The target was a phage terminase small subunit of the P27 family, from Lactobacillales.

Target sequence: MVSKKELSNTPPDYLTKNARYMWRRLVPLLKENSITNSLDKTMIESFCINYHTLRMGYDSVAKDGVIYVTESGAIKKNPATQVIDVASKNLRAIGAELGLTPMSRAKLLESADDDGDSTSAIEAVKKGGFIK

Starting nanobody binder, numbered sequentially: QVQLVESGGGSVQAGGSLRLSCAASGSTSSITAMAWFRQAPGKGREGVAVIRNGKGTNDAVKGRFTISQDNAKNTLYLQMNSLKPEDTAMYYCAAGVYVPDPDDGLLGRFTIYWGQGTQVTVSS

In silico complex, binder last:
């Protein structure tokens, strides 16, 4: 357990990519939130890692689709859909334990890509529809 | 919610052809892919063909079956040619759908909707 005053805004070195991004957004929010006076660093790390996992899952679905063809030619449900589902459930559960309101969690998860050249995998997935 | 209704199944002699249809209704704008699967007695469900972004890929039966969609966008087809007795199975239409969470756009879920199936029986 660590106090809010002991939390560094700098992510631990072993967190990478989207996990580091989420740490930098999550920790300041937790410091502002009076409900989280004592925090488990492991819960914070787990939230950030699950966010990273969620983003990787969306990347896979955007690339390969919900139903995809494997290299062997088989047609299968993309296992990344299960990865997204599990990560989503974990983010809700850990967020609640960290004292995040639904609005605060939604704001944290609403991040846009900083790269203006690429379409967000999340937006590509949400666009939906089947076309010729 | 998405509803899928298959039709066009039936009995045919080996070497014959059938065309299966799958009518999609409900929240069809959320469909990101559609596919045909089949399940023979005593076997697991296997994929036959998939269409994603308007392009059909892979048929499990080496060029005998062709997946397509018509201009109405809500109907999927499977053209089945040179049918063999081993093609006897229940054929299912499937739709991959993204269901957004009302509170969190990132925390939606993916669902596969299945039709009730249409029987294809190929006699020797």
């Amino acid at each position: 357990m660590v106090s809010k005053k002991e939390l560094s805004n700098t992510p631990p070195d072993y967190l990478t990519k989207n996990a580091r991004y989420m740490w930098r957004r999550l920790v300041p929010l937790l410091k502002e939130n009076s409900i989280t006076n004592s925090l488990d660093k492991t819960m914070i790390e787990s939230f950030c890692i699950n966010y990273h996992t969620l983003r990787m899952g969306y990347d896979s679905v955007a690339k390969d689709g919900v139903i995809y063809v494997t290299e062997s030619g088989a047609i299968k449900k993309n296992p990344a859909t299960q990865v997204i589902d599990v990560a989503s459930k974990n983010l809700r559960a850990i967020g609640a334990e960290l004292g995040l309101t639904p609005m605060s969690r939604a704001k944290l998860l609403e991040s846009a890509d900083d790269d203006g050249d690429s379409t967000s995998a999340i937006e590509a997935v949400k666009k939906g529809g089947f076309i010729k | 919610q998405v509803q899928l209704v298959e039709s066009g199944g039936g009995s045919v002699q080996a070497g014959g052809s059938l065309r299966l249809s799958c009518a999609a209704s409900g929240s069809t704008s959320s469909i990101t892919a559609m596919a045909w699967f089949r399940q023979a007695p005593g076997k697991g469900r296997e994929g036959v063909a998939v269409i994603r972004n308007g392009k059909g890929t892979n048929d499990a039966v080496k060029g005998r079956f062709t997946i397509s969609q018509d201009n109405a966008k809500n109907t999927l087809y499977l053209q089945m040619n040179s049918l063999k007795p081993e093609d006897t199975a229940m054929y299912y239409c499937a739709a991959g759908v993204y269901v957004p969470d009302p509170d969190d756009g990132l925390l939606g879920r993916f669902t596969i909707y299945w039709g009730q199936g249409t029987q294809v029986t190929v006699s020797s």

All structures and effects described here come from computational prediction rather than measurement, and real binding may differ.

The first variant changed the binder's Ser29 to Gly in CDR1, and Gly54 to Lys and Thr57 to Asn in CDR2. Together, these substitutions were computed to be neutral. Position 29 lost its backbone hydrogen bond with target Gly129, Lys54 found no lasting partner, and Asn57 only grazed the surface. The starting design remained the parent.

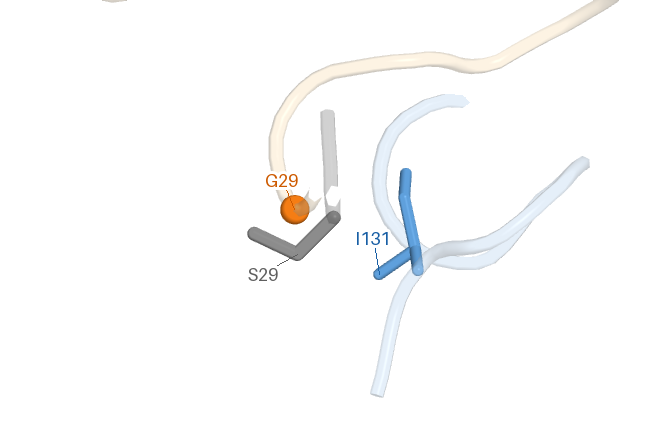
Ser29 to Gly near target Ile131, with the old side chain in gray, the new in orange and target residues in blue. Dashes in these pictures mark polar contacts in a single prediction; the text follows the consensus of the predictions, so the two can differ.

Changing Asp103 to Leu and Leu107 to Glu, both in CDR3, was predicted to weaken binding greatly, and the variant could not be placed reliably. Asp103 had made little contact, but Leu107 had rested against target Ser88, Leu91, Arg92 and Leu109. Burying a carboxylate beside those leucines was the likelier problem, although neither substitution was tested alone.

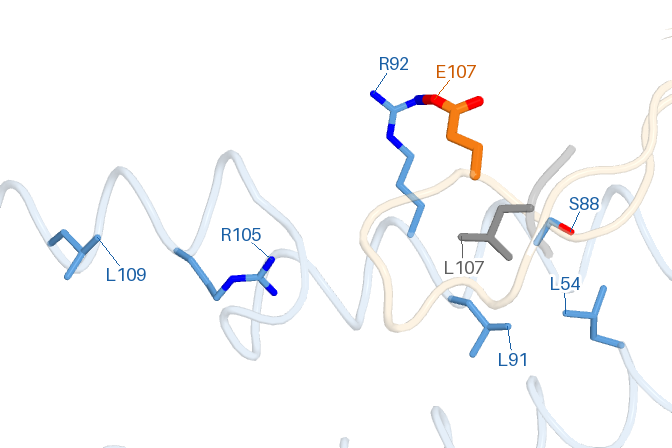
Leu107 to Glu, with target Ser88, Leu91, Arg92 and Leu109.

The next variant combined Arg52 to His in CDR2 with Tyr98 to Phe and Leu106 to Phe in CDR3. It was predicted to stabilize the complex and became the parent. Phe106 kept the leucine's contacts with target Leu54, Leu109 and Ile122 and added packing against Tyr51 and Tyr58, suggesting that the larger ring filled this hydrophobic site more completely. Phe98 gave up a hydrogen bond to target Tyr58 but still lay against it. His52 traded the arginine's hydrogen bond to the backbone of target Asp64 for one to that of Ile67. Any of the three could have contributed.

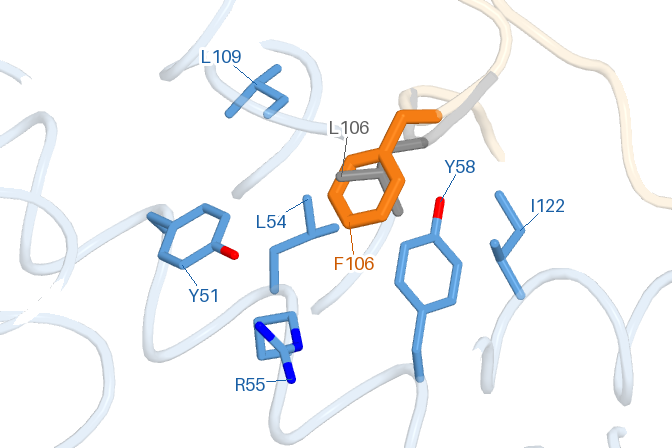
Leu106 to Phe among target Tyr51, Leu54, Tyr58, Leu109 and Ile122.

Gly108 to Leu, alone in CDR3, produced a large predicted loss and left the binding geometry uncertain. The glycine's backbone had formed a hydrogen bond with target Ser88. A bulky side chain may have blocked that close approach, or the loop may have needed a conformation accessible mainly to glycine.

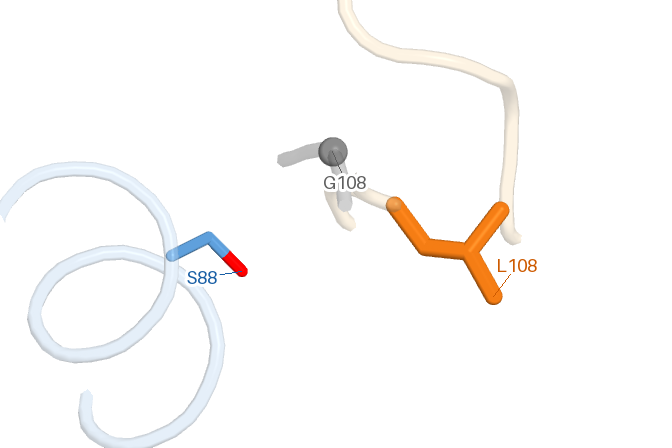
Gly108 to Leu beside target Ser88.

Ser29 to Pro in CDR1, paired with Leu107 to Met in CDR3, was computed to be unfavorable. Methionine retained contact with target Ser88, Leu91, Arg105 and Leu109 but no longer packed against Arg92. Pro29 lost the serine's faint contact with target Ile131. A poorer fit of the flexible methionine or a constraint imposed by proline could have been responsible.

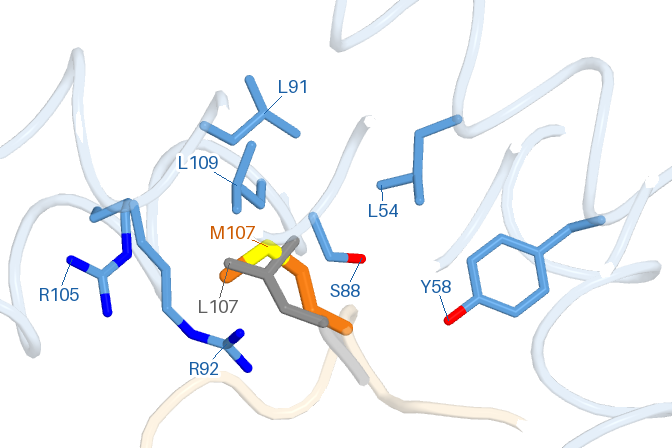
Leu107 to Met, with target Ser88, Leu91, Arg92, Arg105 and Leu109.

Changing Val50 to Asn in CDR2 and Asp101 to Asn in CDR3 was predicted to be very harmful, and no dependable arrangement emerged. Val50 had covered target Ile67 and Ile75, while Asp101 had formed salt bridges with target Arg92 and Arg105. The variant thus made a hydrophobic contact polar and neutralized a complementary charge, and the two costs could not be separated.

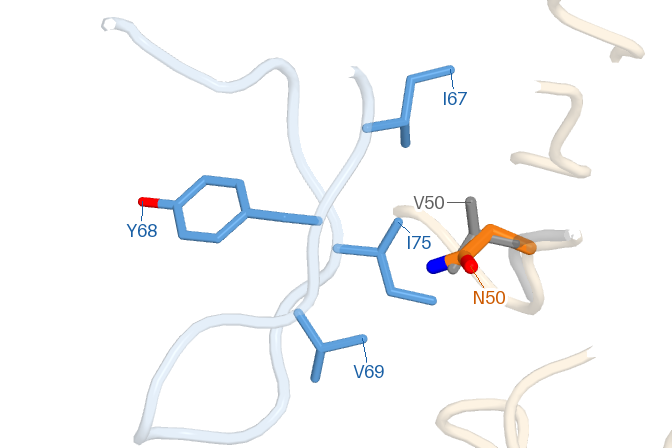
Val50 to Asn, superimposed on the parent's pose, near target Ile67 and Ile75.

In CDR3, Gly108 to Ser together with Phe110 to Lys was predicted to destabilize the complex severely. This variant also lacked a well-defined placement. Phe110 had occupied a largely nonpolar site formed by target Tyr58, Val61, Val66, Thr81, Ile84 and Val125, where a charged lysine would probably fit poorly. Serine may also have disturbed the loop near target Ser88.

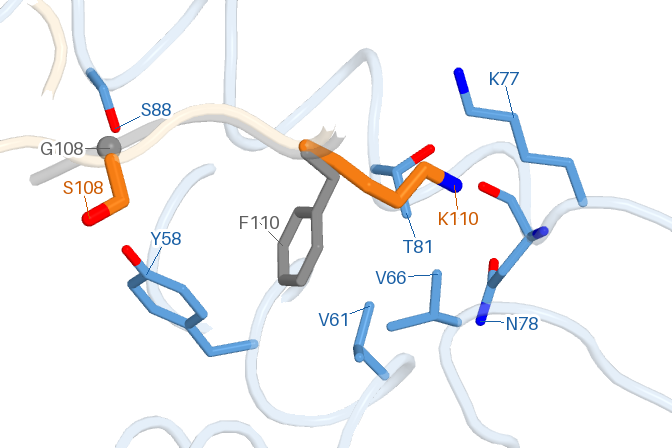
Phe110 to Lys and Gly108 to Ser, superimposed on the parent's pose, with target Tyr58, Val61, Val66, Thr81 and Ser88.

Asp104 to Gln, also in CDR3, was predicted to be harmless but brought no gain, so the parent was retained. The salt bridge with target Arg105 became a hydrogen bond, and the binder's Asp103 picked up a salt bridge with target Arg92. Neighboring acidic residues apparently could compensate for the missing charge.

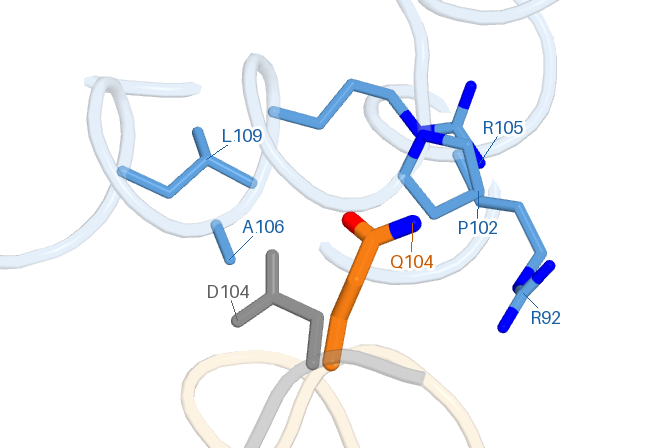
Asp104 to Gln, with target Arg92, Arg105 and Ala106.

Another variant carried Ala33 to Ile in CDR1, with Phe106 to Tyr and Leu107 to Trp in CDR3. The combination was computed to be strongly unfavorable and could not be positioned with confidence. Ala33 had only brushed target Val66, whereas Phe106 and Leu107 were already closely surrounded, both touching target Leu109. All three side chains grew, so crowding was a plausible cause, as was burial of the tyrosine hydroxyl.

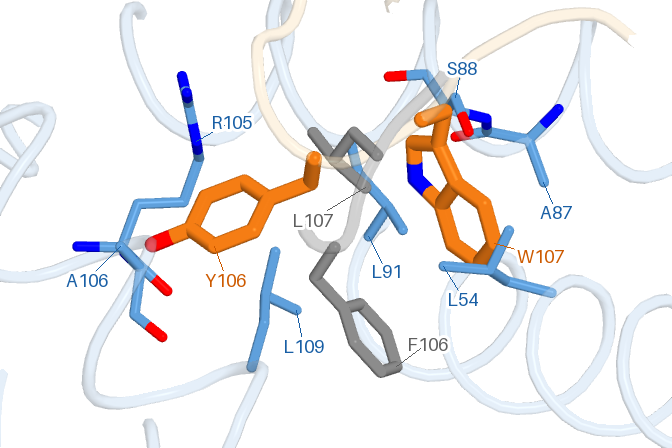
Leu107 to Trp and Phe106 to Tyr, superimposed on the parent's pose, with target Leu54, Ser88, Leu91 and Leu109.

Gly96 to Ala, at the base of CDR3, was predicted to strengthen binding and was carried forward. Glycine had scarcely reached target Val66 and Ile67, but alanine packed against Val66. The added methyl group probably filled a small gap and may have stiffened the loop. Elsewhere, binder Ala24 and Asn71 gained contact with target Phe130, while Ile31 and Gln69 lost hydrogen bonds to its backbone.

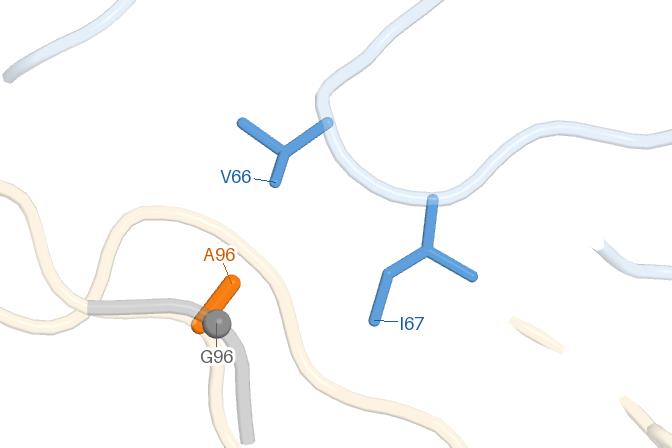
Gly96 to Ala beside target Val66 and Ile67.

Ala33 to Asn in CDR1, combined with Asn58 to Ala in CDR2, gave a predicted gain, and this variant became the parent. Where alanine had made only glancing contacts, Asn33 formed a hydrogen bond to the backbone of target Ile67. Position 58 lost its contact with target Val69, while binder Phe37 gained packing against target Ile75. Satisfying a backbone group on the target's strand offered a reasonable explanation, though Asn33 was not tested separately.

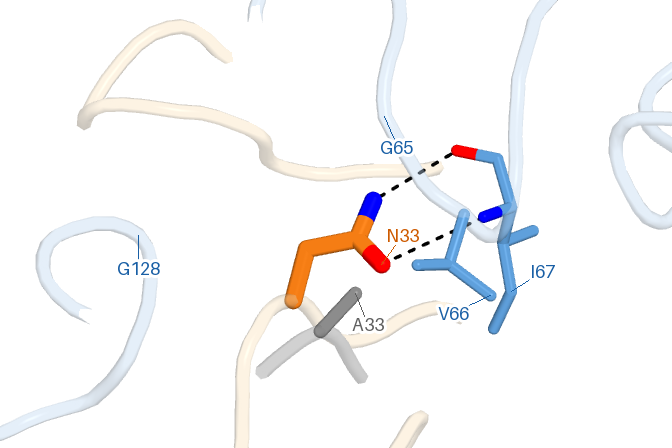
Ala33 to Asn, with target Gly65, Val66 and Ile67.

Val50 to Tyr in CDR2 and Asp103 to Glu in CDR3 left predicted binding essentially unchanged and were not kept. Tyrosine lay against target Tyr68 and Val69 instead of Ile67 and Ile75, apparently exchanging one hydrophobic patch for another. Glu103 touched target Pro102 just as the aspartate had.

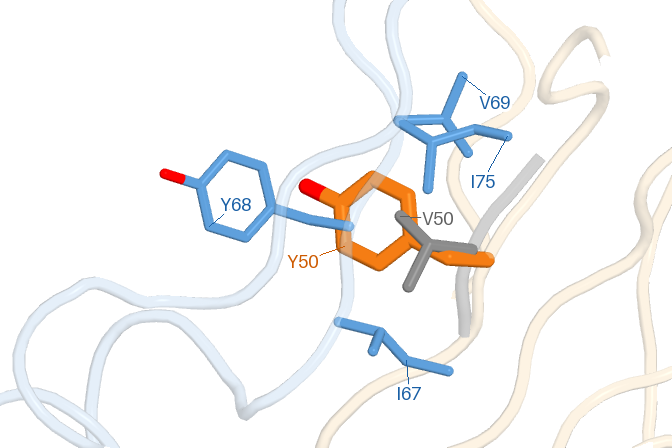
Val50 to Tyr, with target Ile67, Tyr68, Val69 and Ile75.

Changing Ala35 to Met in CDR1, His52 to Glu in CDR2 and Asp103 to Phe in CDR3 was predicted to weaken binding markedly. Met35 and Phe103 kept their predecessors' partners, target Ile67 and Pro102. Glu52, however, lost the histidine's hydrogen bonds to the backbone of target Ala62 and Gly65, and binder Asn33 lost its bond to target Ile67. Glutamate normally cannot donate hydrogen bonds to backbone carbonyls and may have been repelled by target Asp64; the larger methionine could also have displaced the strand.

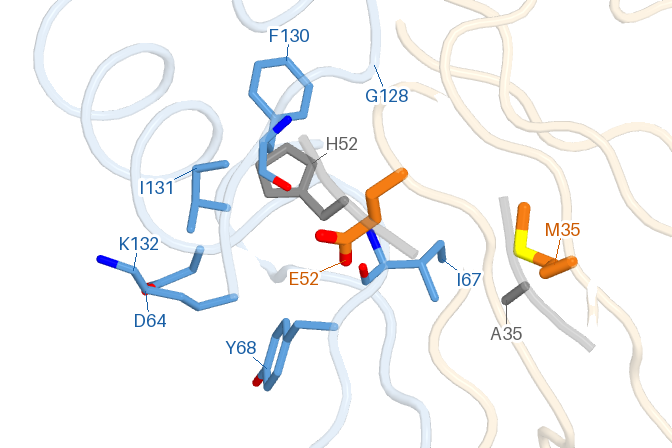
His52 to Glu and Ala35 to Met, with target Asp64, Ile67 and Tyr68.

Asn33 to Asp in CDR1, with Phe106 to Leu and Leu107 to His in CDR3, resulted in a large predicted loss. Leu106 retained only target Glu110 from the phenylalanine's extensive contacts. His107 left target Ser88 and Leu91 for Leu54 and Tyr58, and Asp33 bonded to the backbone of target Val66 instead of Ile67. Because leucine had packed well at position 106 in the starting design, the rearrangement probably owed something to the accompanying substitutions.

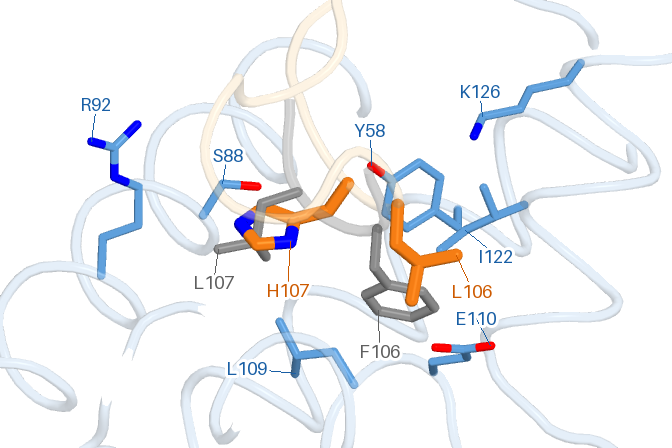
Phe106 to Leu and Leu107 to His, with target Tyr58, Ser88, Leu109, Glu110 and Ile122.

Thr32 to Val in CDR1, His52 to Lys in CDR2 and Gly105 to Pro in CDR3 were together computed to be neutral, leaving the parent in place. Val32 added packing against target Val66 but lost a backbone hydrogen bond with Gly129. Lys52 remained beside target Gly65 and found new backbone partners in Val125 and Lys127. Pro105, like the glycine, made little contact. The gains and losses appeared to balance.

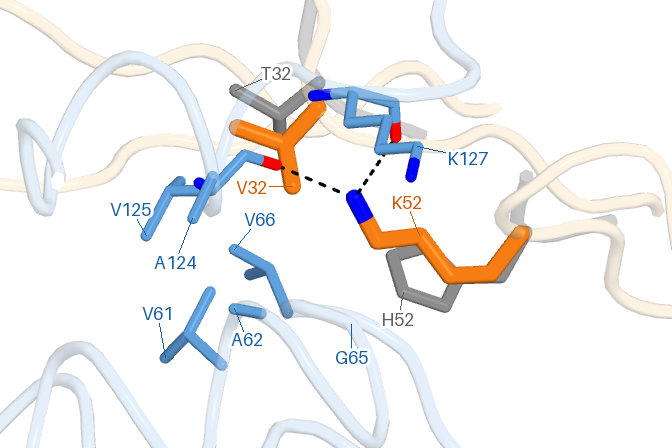
His52 to Lys and Thr32 to Val, with target Ala62, Gly65, Val66, Val125 and Lys127.

The best design therefore carried Ala33 to Asn, Arg52 to His, Asn58 to Ala, Gly96 to Ala, Tyr98 to Phe and Leu106 to Phe. It had a confidently modelled interface and was predicted to bind far more strongly than the starting nanobody.

Its sequence was: QVQLVESGGGSVQAGGSLRLSCAASGSTSSITNMAWFRQAPGKGREGVAVIHNGKGTADAVKGRFTISQDNAKNTLYLQMNSLKPEDTAMYYCAAAVFVPDPDDGFLGRFTIYWGQGTQVTVSS

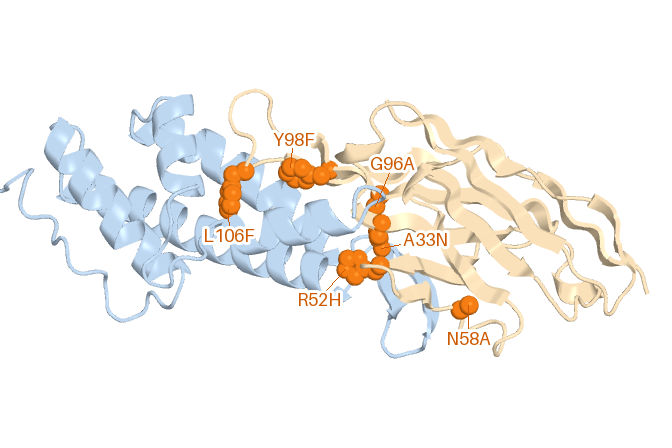
The whole complex, with the target in pale blue, the binder in pale orange and the side chains that differ from the start as orange spheres.

Overall, the predictions favored a hydrophobic CDR3 against the target's helices, with binder Phe98, Phe106 and Phe110 around target Tyr58, Leu107 against target Leu91 and Leu109, and glycine at binder position 108 beside target Ser88. Acidic residues at binder positions 101 and 104 complemented target Arg92 and Arg105, although the charge at 104 was dispensable. Along the target's Val66 and Ile67, the favored binder had a small alanine at 96, a hydrophobic side chain at 50, and hydrogen bond donors at 33 and 52 to engage the nearby backbone. CDR1 and the adjoining framework held target Phe130.

The predictions argued against replacing Gly108 and, less certainly because these substitutions came in combinations, against charged or polar residues at 107 and 110, further enlargement of 106 and 107, an acid at 52, and asparagine at 50 and 101.